Student: A tryptophan sits exposed on a helix of our target, a bacterial TIGR00725 family protein, and a 65-residue minibinder is modeled against the surface around it.

The target's sequence is: MRHKQVAVIGDADASPEAEAFAEELGRVIGRNGWALISGGRDGVMGAASRGCRDAGGVVVGILPTSDDSAGNPHCQVLLPTGMGWTRNSLTALAGDVVVAIGGRAGTLSEIAFAWSYGKPVLAATGFGGWSERLAGEAIDDRRPDRLEPVADARAAEALLRRLLGSEDGA

The starting binder is: MSDEEFEEVLEETIETPSEEEVKEKVKKVLSEEDLDDEEEEEALESFMEHYREIKKMLKVADSNN

Here is the predicted structure of the unmutated complex.
């Protein structure tokens, strides 16, 4: 059985507070035996990658470019796609659950893909951005659920364990 | 279209969203690529489909304000 996979989305240029949350979330993912999926760049992606790697977890970056030069140093697996903006769809698809942390237009795009693909979406609060603006919302009637607000890594861990199960984790 | 160009177009649409304006901006960006007519139309359709999904989220966010 493959690892459960958590996609973490957010800006490459994020506040220190958002990065601190992302790093702690990365540690949560790693110590639970889940793989971290991200766009492979800096900011939220880099901080989550670092936290997951520090906790001994599997870290995968999916890059929009055709080479791996923009990948953050904590990714064990880099997947250059050459797809440009459409790579955001792959980040969303790869997650069994998607966690959004703040974010601008690129993050909004990934939330839209995640919603369209039927993925559970956790939306971090306290960091502004599109995760905060959409937290708790149902987007349309295609799905009965909502973007789940999470205020800290402890709350995120509890919800992730319910959604993914704890049998595969550490 | 690069992810930087995509982000710029999308940021502009958040401020003054008009589907026709977005379509024109995307066409202009795509015309600078080395694409044939079929590739350009497919890329435009793909972007516009995704843009319509984003509009749903914009509406929810506006009603939340």

How do they fit together?

Tutor: These structures are computed, and every effect on binding is an estimate that no experiment has checked. That tryptophan, Trp85, meets binder helices 1 and 3. Helix 3 continues across a nonpolar patch around target Leu108, Ala112 and Trp115, beside a loop bearing Asp140 and Arg142. Each mutant is built on and compared with the best design so far, called the template.

Student: What happens with E11R and N64L?

Tutor: The pair is predicted to weaken binding, so the starting design remains the template. Binder Glu11, in helix 1, hydrogen-bonds to the backbone of target Ala105, and Asn64, in helix 3, to target Glu137. The mutant cannot be placed reliably, but arginine's side chain is a poor acceptor and leucine's forms no hydrogen bonds, so both links may be lost.

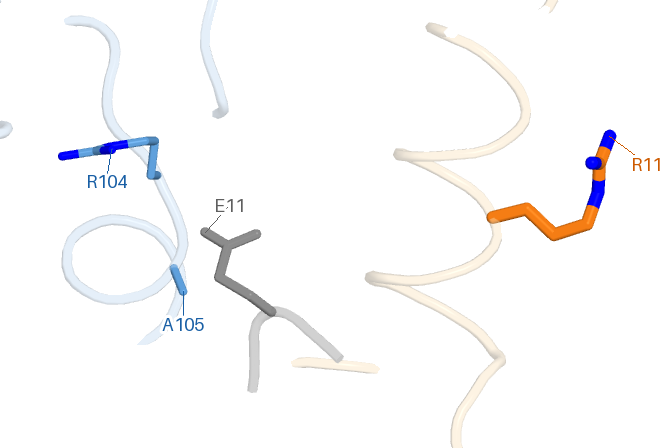
E11R overlaid on the template's pose near target Arg104 and Ala105, with the old side chain gray, the new one orange and target residues blue. In every panel, a dashed line is a polar contact in that particular model; the text follows the consensus of the predictions, so the two can differ.

Student: And F6Y with I54Y?

Tutor: Predicted binding is reduced, and neither is kept. Binder Phe6 in helix 1 rests against target Trp85 and Ser109, and Ile54 in helix 3 against target Leu108 and Ser109. The new contacts are uncertain; perhaps one of these sites lacks room for tyrosine or a partner for its hydroxyl.

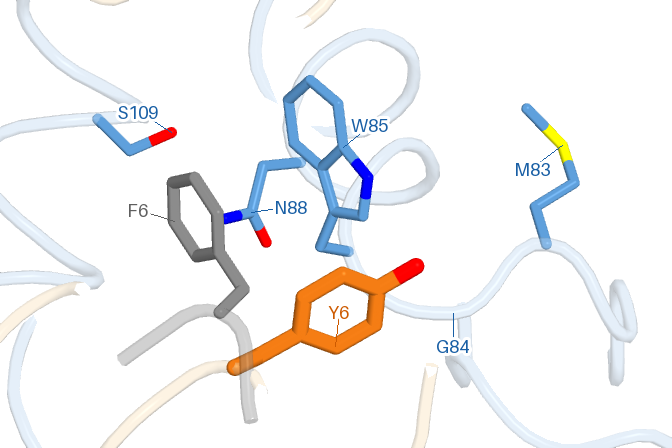
F6Y overlaid on the template's pose near target Trp85, Asn88 and Ser109.

Student: What about S46D and E53A, both in helix 3?

Tutor: They are predicted to be damaging and are dropped. Binder Ser46 only grazes target Trp85, while Glu53 forms a salt bridge with target Arg142, despite the like-charged Asp140 nearby. No dependable arrangement emerges for the mutant. Alanine may give up the bridge without offering much in return, and aspartate may sit poorly beside an aromatic ring.

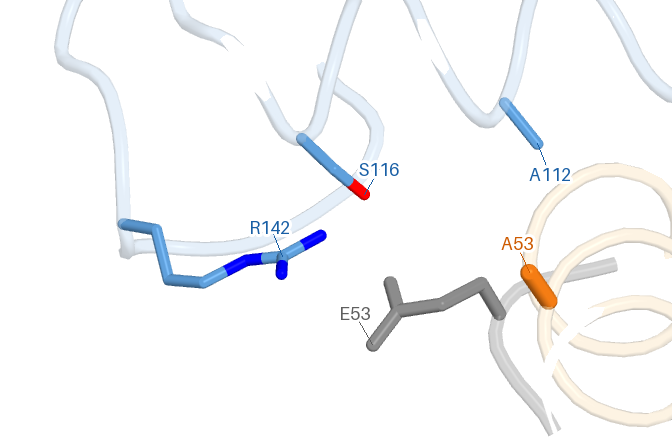
E53A overlaid on the template's pose near target Ala112, Ser116 and Arg142.

Student: How does M57V with N65Q fare?

Tutor: It is predicted to weaken binding, so the template stands. From helix 3, binder Met57 reaches among target Leu108, Ile111, Ala112, Trp115, Leu134 and Ile139, whereas the terminal Asn65 just brushes target Arg133. Short, branched valine probably cannot fill that hydrophobic pocket, although the mutant's placement is uncertain and the substitutions are not separated.

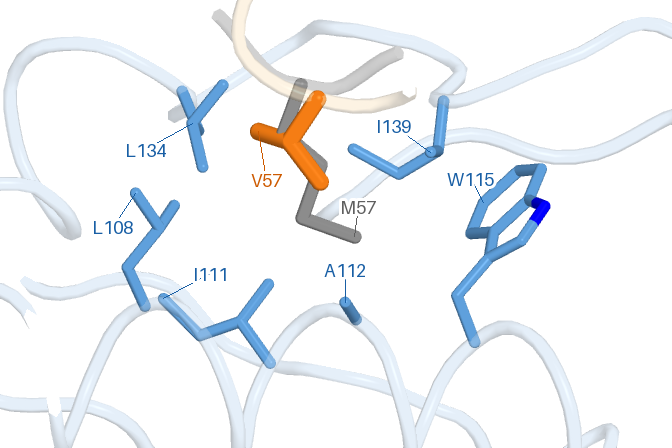
M57V among target Leu108, Ile111, Ala112, Trp115, Leu134 and Ile139.

Student: What do F6L and E53L do?

Tutor: Predicted binding falls, and both are discarded. The binder gives up the aromatic ring against target Trp85 and the charge paired with target Arg142. Leucine may fit less well at either position, but there is no trustworthy model of its contacts.

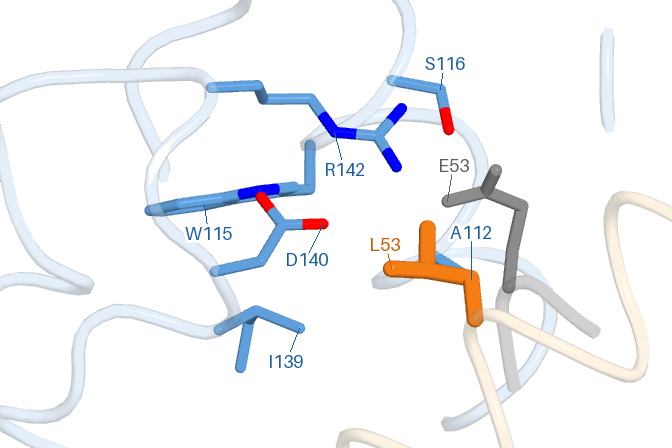
E53L beside target Ala112, Trp115, Ser116 and Arg142.

Student: And K56R with V60Y?

Tutor: This mutant is predicted to bind more weakly and is set aside. In helix 3, binder Lys56 pairs with target Asp140, and Val60 lies against target Glu137 and Ile139. Arginine preserves the charge, but both replacements are larger and might crowd this target loop. Their actual positions are unresolved.

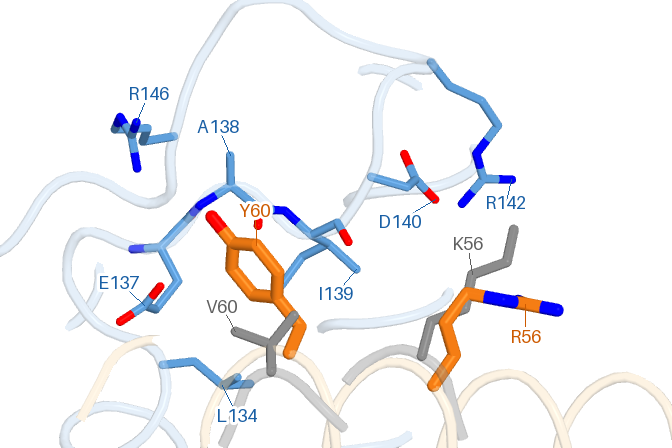
V60Y and K56R overlaid on the template's pose near target Glu137, Ile139 and Asp140.

Student: What comes of E53K and L58Q?

Tutor: They are predicted to be damaging, leaving the template as it is. Lysine puts a positive charge where binder Glu53 pairs with target Arg142, and glutamine puts a polar amide where Leu58, in helix 3, touches target Trp130. Either could be costly, and no convincing complex is available to distinguish them.

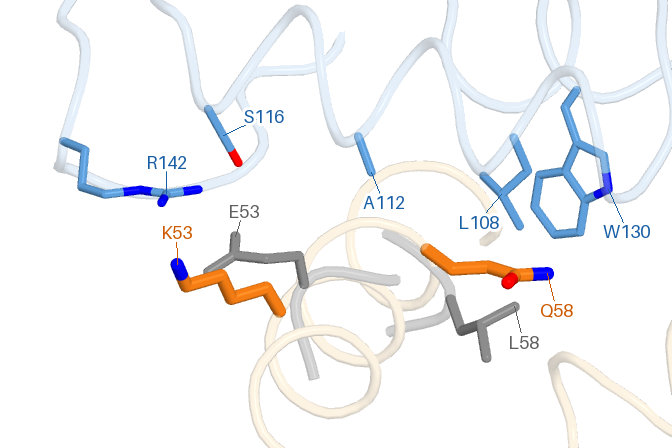
E53K and L58Q overlaid on the template's pose near target Ala112, Trp130 and Arg142.

Student: What about D3E and S46L?

Tutor: Predicted binding is improved, and this mutant becomes the template. In helix 1, binder Asp3 forms a salt bridge with target Arg41; the longer Glu3 reaches Arg87 too, keeping contact with Pro64 though not Trp85. Binder Leu46 settles against target Trp85, which serine hardly reaches. Better charge pairing and added nonpolar contact may both contribute.

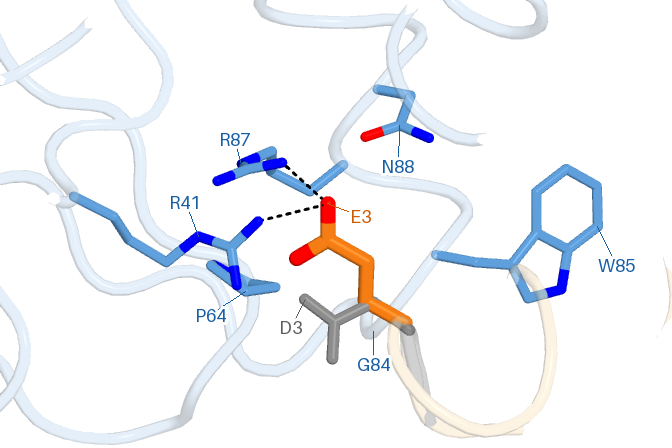
D3E beside target Arg41, Pro64, Trp85 and Arg87.

Student: How do E3P, L10D, E11Q and K56L fare together?

Tutor: They are predicted to weaken binding greatly, and none is retained. The binder loses the charges that pair with target Arg41, Arg87 and Asp140. Its Leu10 and Glu11, which both touch target Ala105, change too, and proline may disturb helix 1. With no reliable placement, the blame cannot be divided.

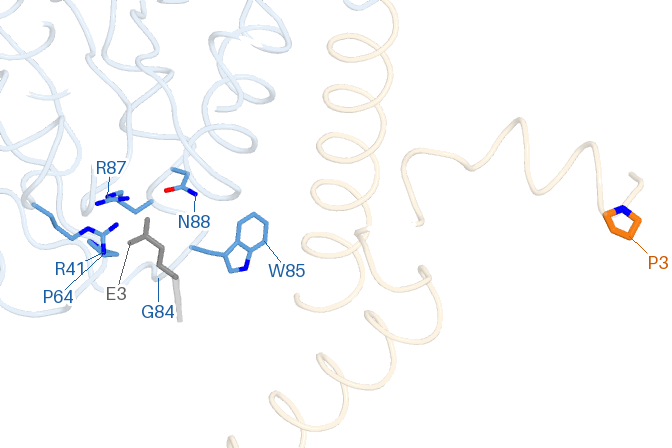
E3P overlaid on the template's pose near target Arg41, Trp85 and Arg87.

Student: And I14M with E53M?

Tutor: Predicted binding is reduced, so the template holds. Binder loop residue 14 touches target Trp130 either way. Met53 trades the bridge to target Arg142 for contact with Ala112 and Trp115. Elsewhere, binder Met57 loses target Trp115, and binder Asp62 gains a bridge to target Arg133. These mixed changes do not clearly explain the decline.

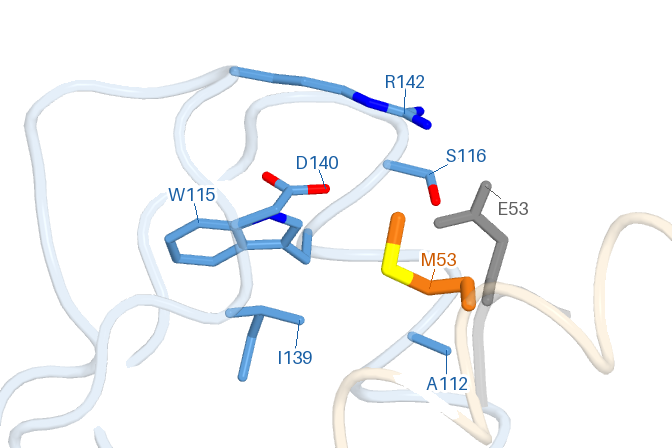
E53M beside target Ala112, Trp115, Asp140 and Arg142.

Student: What happens with E15Y, H50N, E53M and L58V?

Tutor: This set is predicted to strengthen binding greatly, and all of it enters the template. In helix 3, binder Asn50 keeps histidine's contacts with target Trp85, Ser109 and Phe113, including the hydrogen bond to Ser109, and adds a bond to that serine's backbone. Met53 gives up the bridge to target Arg142, escapes the like charge of Asp140, and lies against Ala112, Trp115 and Ser116.

Binder Val58 still touches target Trp130, and loop residue 15 has no lasting partner before or after. Binder Leu46 gains target Thr86 and Phe113, while Glu11 loses target Ala105. Helix 3 may be seated better, but no single substitution can take the credit.

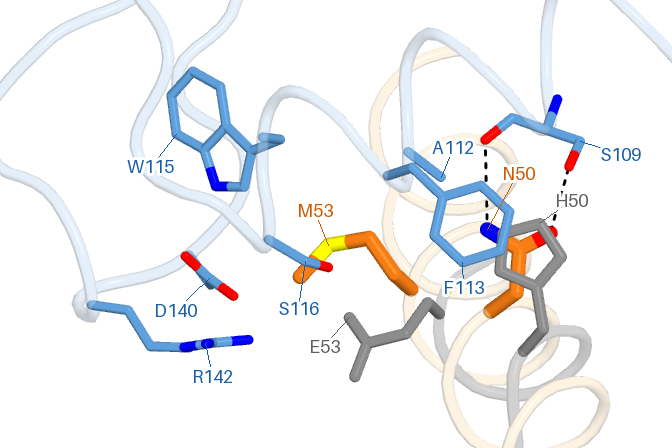
H50N and E53M beside target Ser109, Ala112, Phe113, Trp115 and Ser116.

Student: What do S18P and M53E do?

Tutor: Predicted binding drops sharply, and both are rejected. The binder loses the methionine lying against target Ala112, Trp115 and Ser116. Its Ser18 has no consistent target contact, but proline could restrict that loop and shift the helices. The mutant's pose is too uncertain to tell which matters.

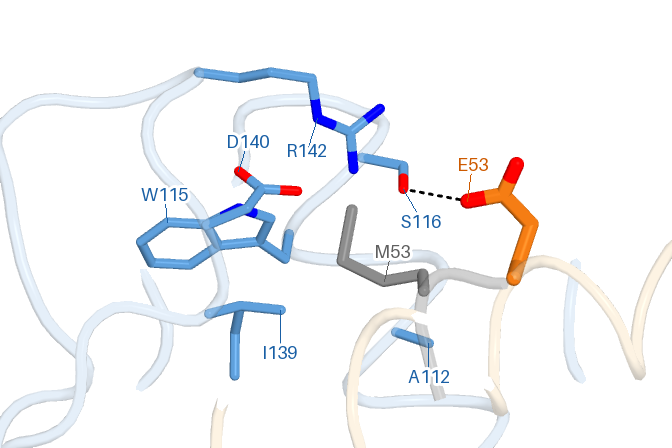
M53E beside target Ala112, Trp115, Ser116 and Asp140.

Student: And E7D with K27R?

Tutor: They are predicted to be tolerated, with no clear gain, so the template stays. Binder residue 7, in helix 1, touches target Ala105 as either acid, and residue 27, in helix 2, has no stable target contact as either base. Keeping both charges and contacts plausibly explains the result.

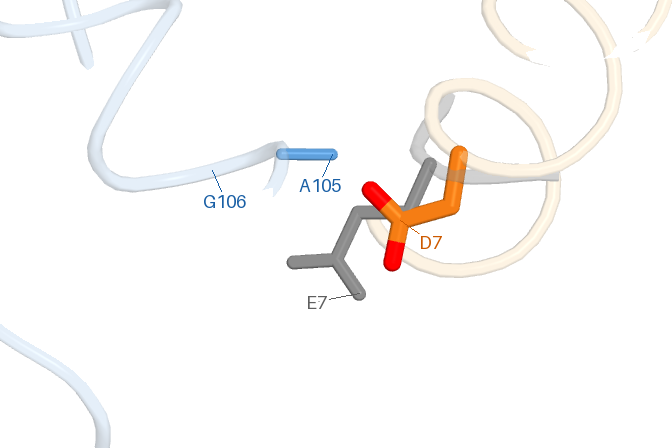
E7D beside target Ala105 and Gly106.

Student: How about E3K and E7Q?

Tutor: The pair is predicted to weaken binding and is not adopted. Binder Lys3 loses the bridges to target Arg41 and Arg87 and sits near the like-charged Arg87. Residue 7 shifts from target Ala105 to Gly106. Binder Glu4 picks up target Arg41 and Glu11 regains target Ala105, apparently without compensating. Charge reversal is the likelier cause, though it is not isolated.

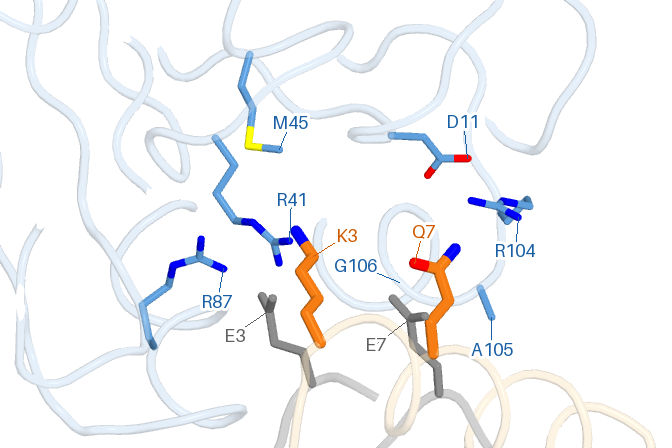
E3K and E7Q beside target Arg41, Arg87, Ala105 and Gly106.

Student: What follows from E3D and M57F?

Tutor: Predicted binding is reduced, so Glu3 and Met57 stay. Binder Asp3 still pairs with both target arginines. Phe57 keeps most of methionine's pocket contacts but loses target Leu108. Binder Leu46 also loses target Thr86 and Phe113, and Phe47 loses target Trp85, although Glu4 and Glu7 gain bridges to target Arg41 and Arg104, respectively. The rigid ring may displace helix 3, but the shorter acid could contribute.

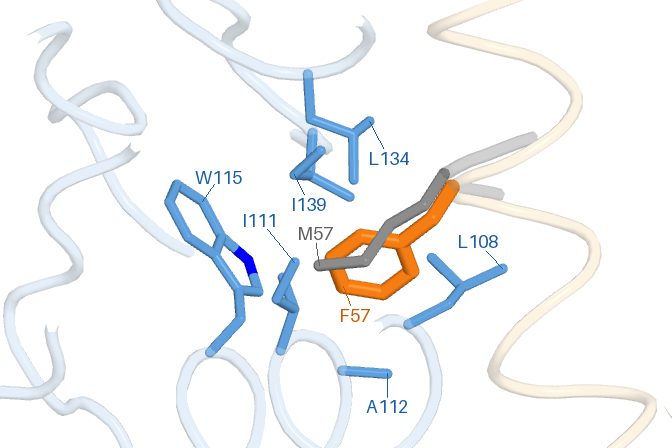
M57F among target Leu108, Ile111, Ala112, Trp115, Leu134 and Ile139.

Student: And F6M with Y51W?

Tutor: They are predicted to be advantageous, and both join the template. Binder Met6 touches target Trp85 and Ser109 as phenylalanine does, and residue 51, in helix 3, has no persistent target contact in either form. Binder Glu11 and Asn64 gain packing against target Ala105 and Glu137, respectively. Flexible methionine might ease the fit, but the contacts offer little explanation.

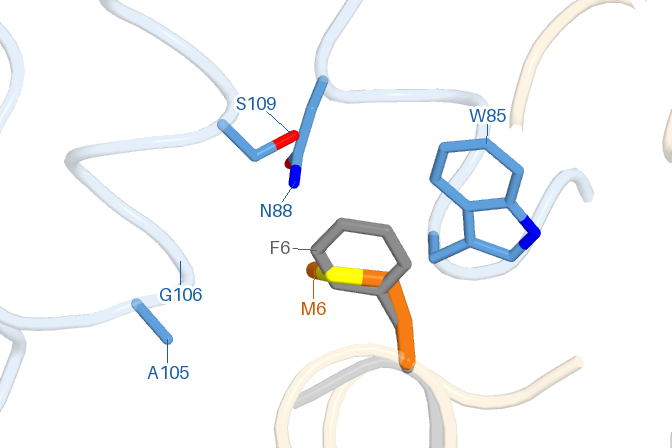
F6M beside target Trp85, Asn88 and Ser109.

Student: What about I14M and P17G?

Tutor: The pair is predicted to strengthen binding and is carried forward. In the preceding template, binder Ile14 no longer holds a steady contact, whereas Met14 reaches target Trp130. Residue 17 stays without a partner, but binder Tyr15 gains a hydrogen bond to target Arg133 as binder Ala61 loses touch with it. Glycine may let the loop resettle. Since I14M also appears in an earlier, unfavorable pair, its value may depend on context.

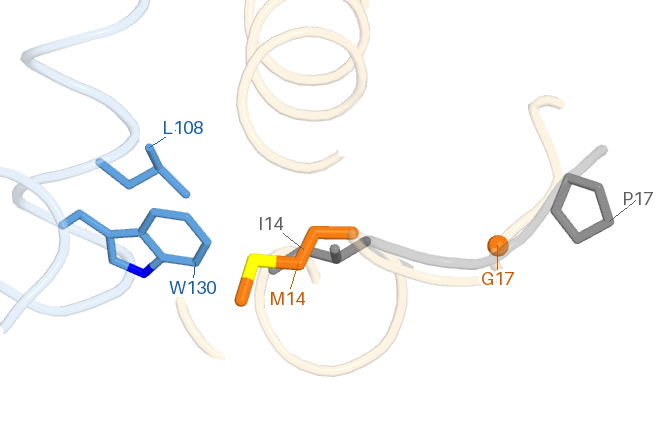
I14M and P17G with target Leu108 and Trp130.

Student: How does Y15E with M53E fare?

Tutor: Predicted binding is essentially unchanged, and the template keeps Tyr15 and Met53. Binder Glu15 loses the hydrogen bond to target Arg133. Glu53 loses target Trp115 but still touches Ala112, hydrogen-bonds to Ser116 and pairs with Arg142, close to Asp140. Polar contacts apparently can replace methionine's packing here. The earlier sharp drop with M53E may therefore owe more to S18P, or to that template.

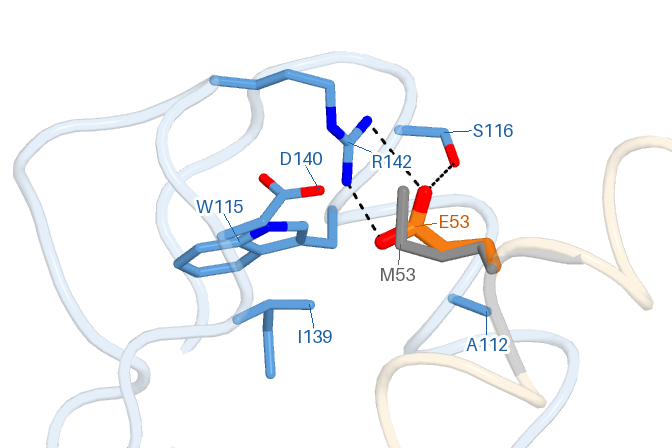
M53E beside target Ala112, Ser116, Asp140 and Arg142.

Student: And E11D with K56H?

Tutor: They are predicted to be damaging, and neither is kept. The shorter binder Asp11 scarcely reaches target Ala105. His56 exchanges the salt bridge with target Asp140 for packing against Ile139 and a hydrogen bond to its backbone. Binder Met53 loses target Ser116 and Val60 loses target Ile139, while Met1 gains a backbone hydrogen bond with target Trp85 and Leu10 meets target Ala105. The lost bridge and packing may outweigh those gains.

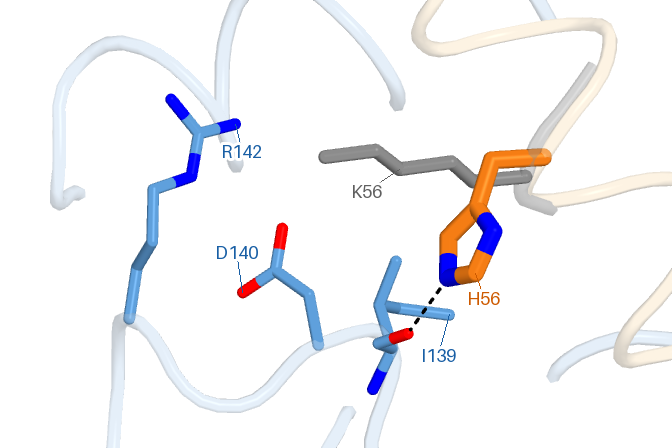
K56H beside target Ile139, Asp140 and Arg142.

Student: Which design comes out best overall?

Tutor: The template carrying D3E, F6M, I14M, E15Y, P17G, S46L, H50N, Y51W, E53M and L58V. Its predicted binding is greatly improved over the start, and its interface is modeled with confidence.

Its sequence is: MSEEEMEEVLEETMYTGSEEEVKEKVKKVLSEEDLDDEEEEEALELFMENWRMIKKMVKVADSNN

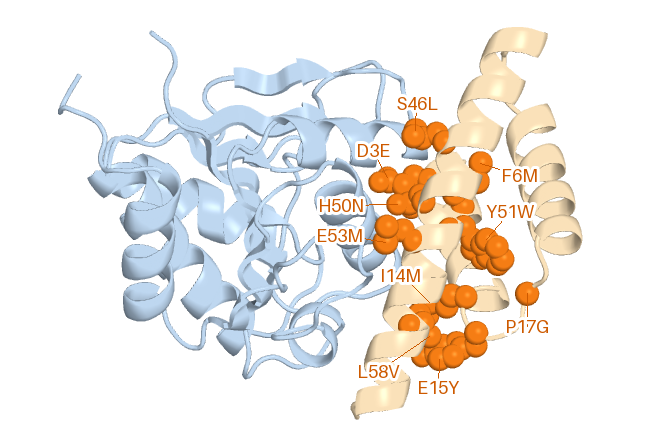
The final complex, with the target pale blue, the binder pale orange and side chains that differ from the start as orange spheres.

Student: So what does this target want from a binder?

Tutor: The predictions favor a largely nonpolar face on helix 3. Flexible Met57 fills the target pocket around Leu108, Trp115 and Leu134, flanked by binder Ile54 and Val60. Binder Met6, Leu46 and Phe47 cover target Trp85, while Met14 and Val58 meet target Trp130. Within that face, the small polar Asn50 hydrogen-bonds to target Ser109. Binder position 53 can take methionine or, in some settings, glutamate.

At the edges, they favor complementary charges: an acid at binder position 3, preferably glutamate, for target Arg41 and Arg87, lysine at 56 for target Asp140, and aspartate at 62 for target Arg133.

Because the substitutions come in groups, the warnings are inferences. On the binder, the predictions lean against lysine or proline at 3, proline at 18, valine or phenylalanine at 57, tyrosine at 6, 54 or 60, polar replacements for the nonpolar residues at 46 and 58, and giving up Lys56.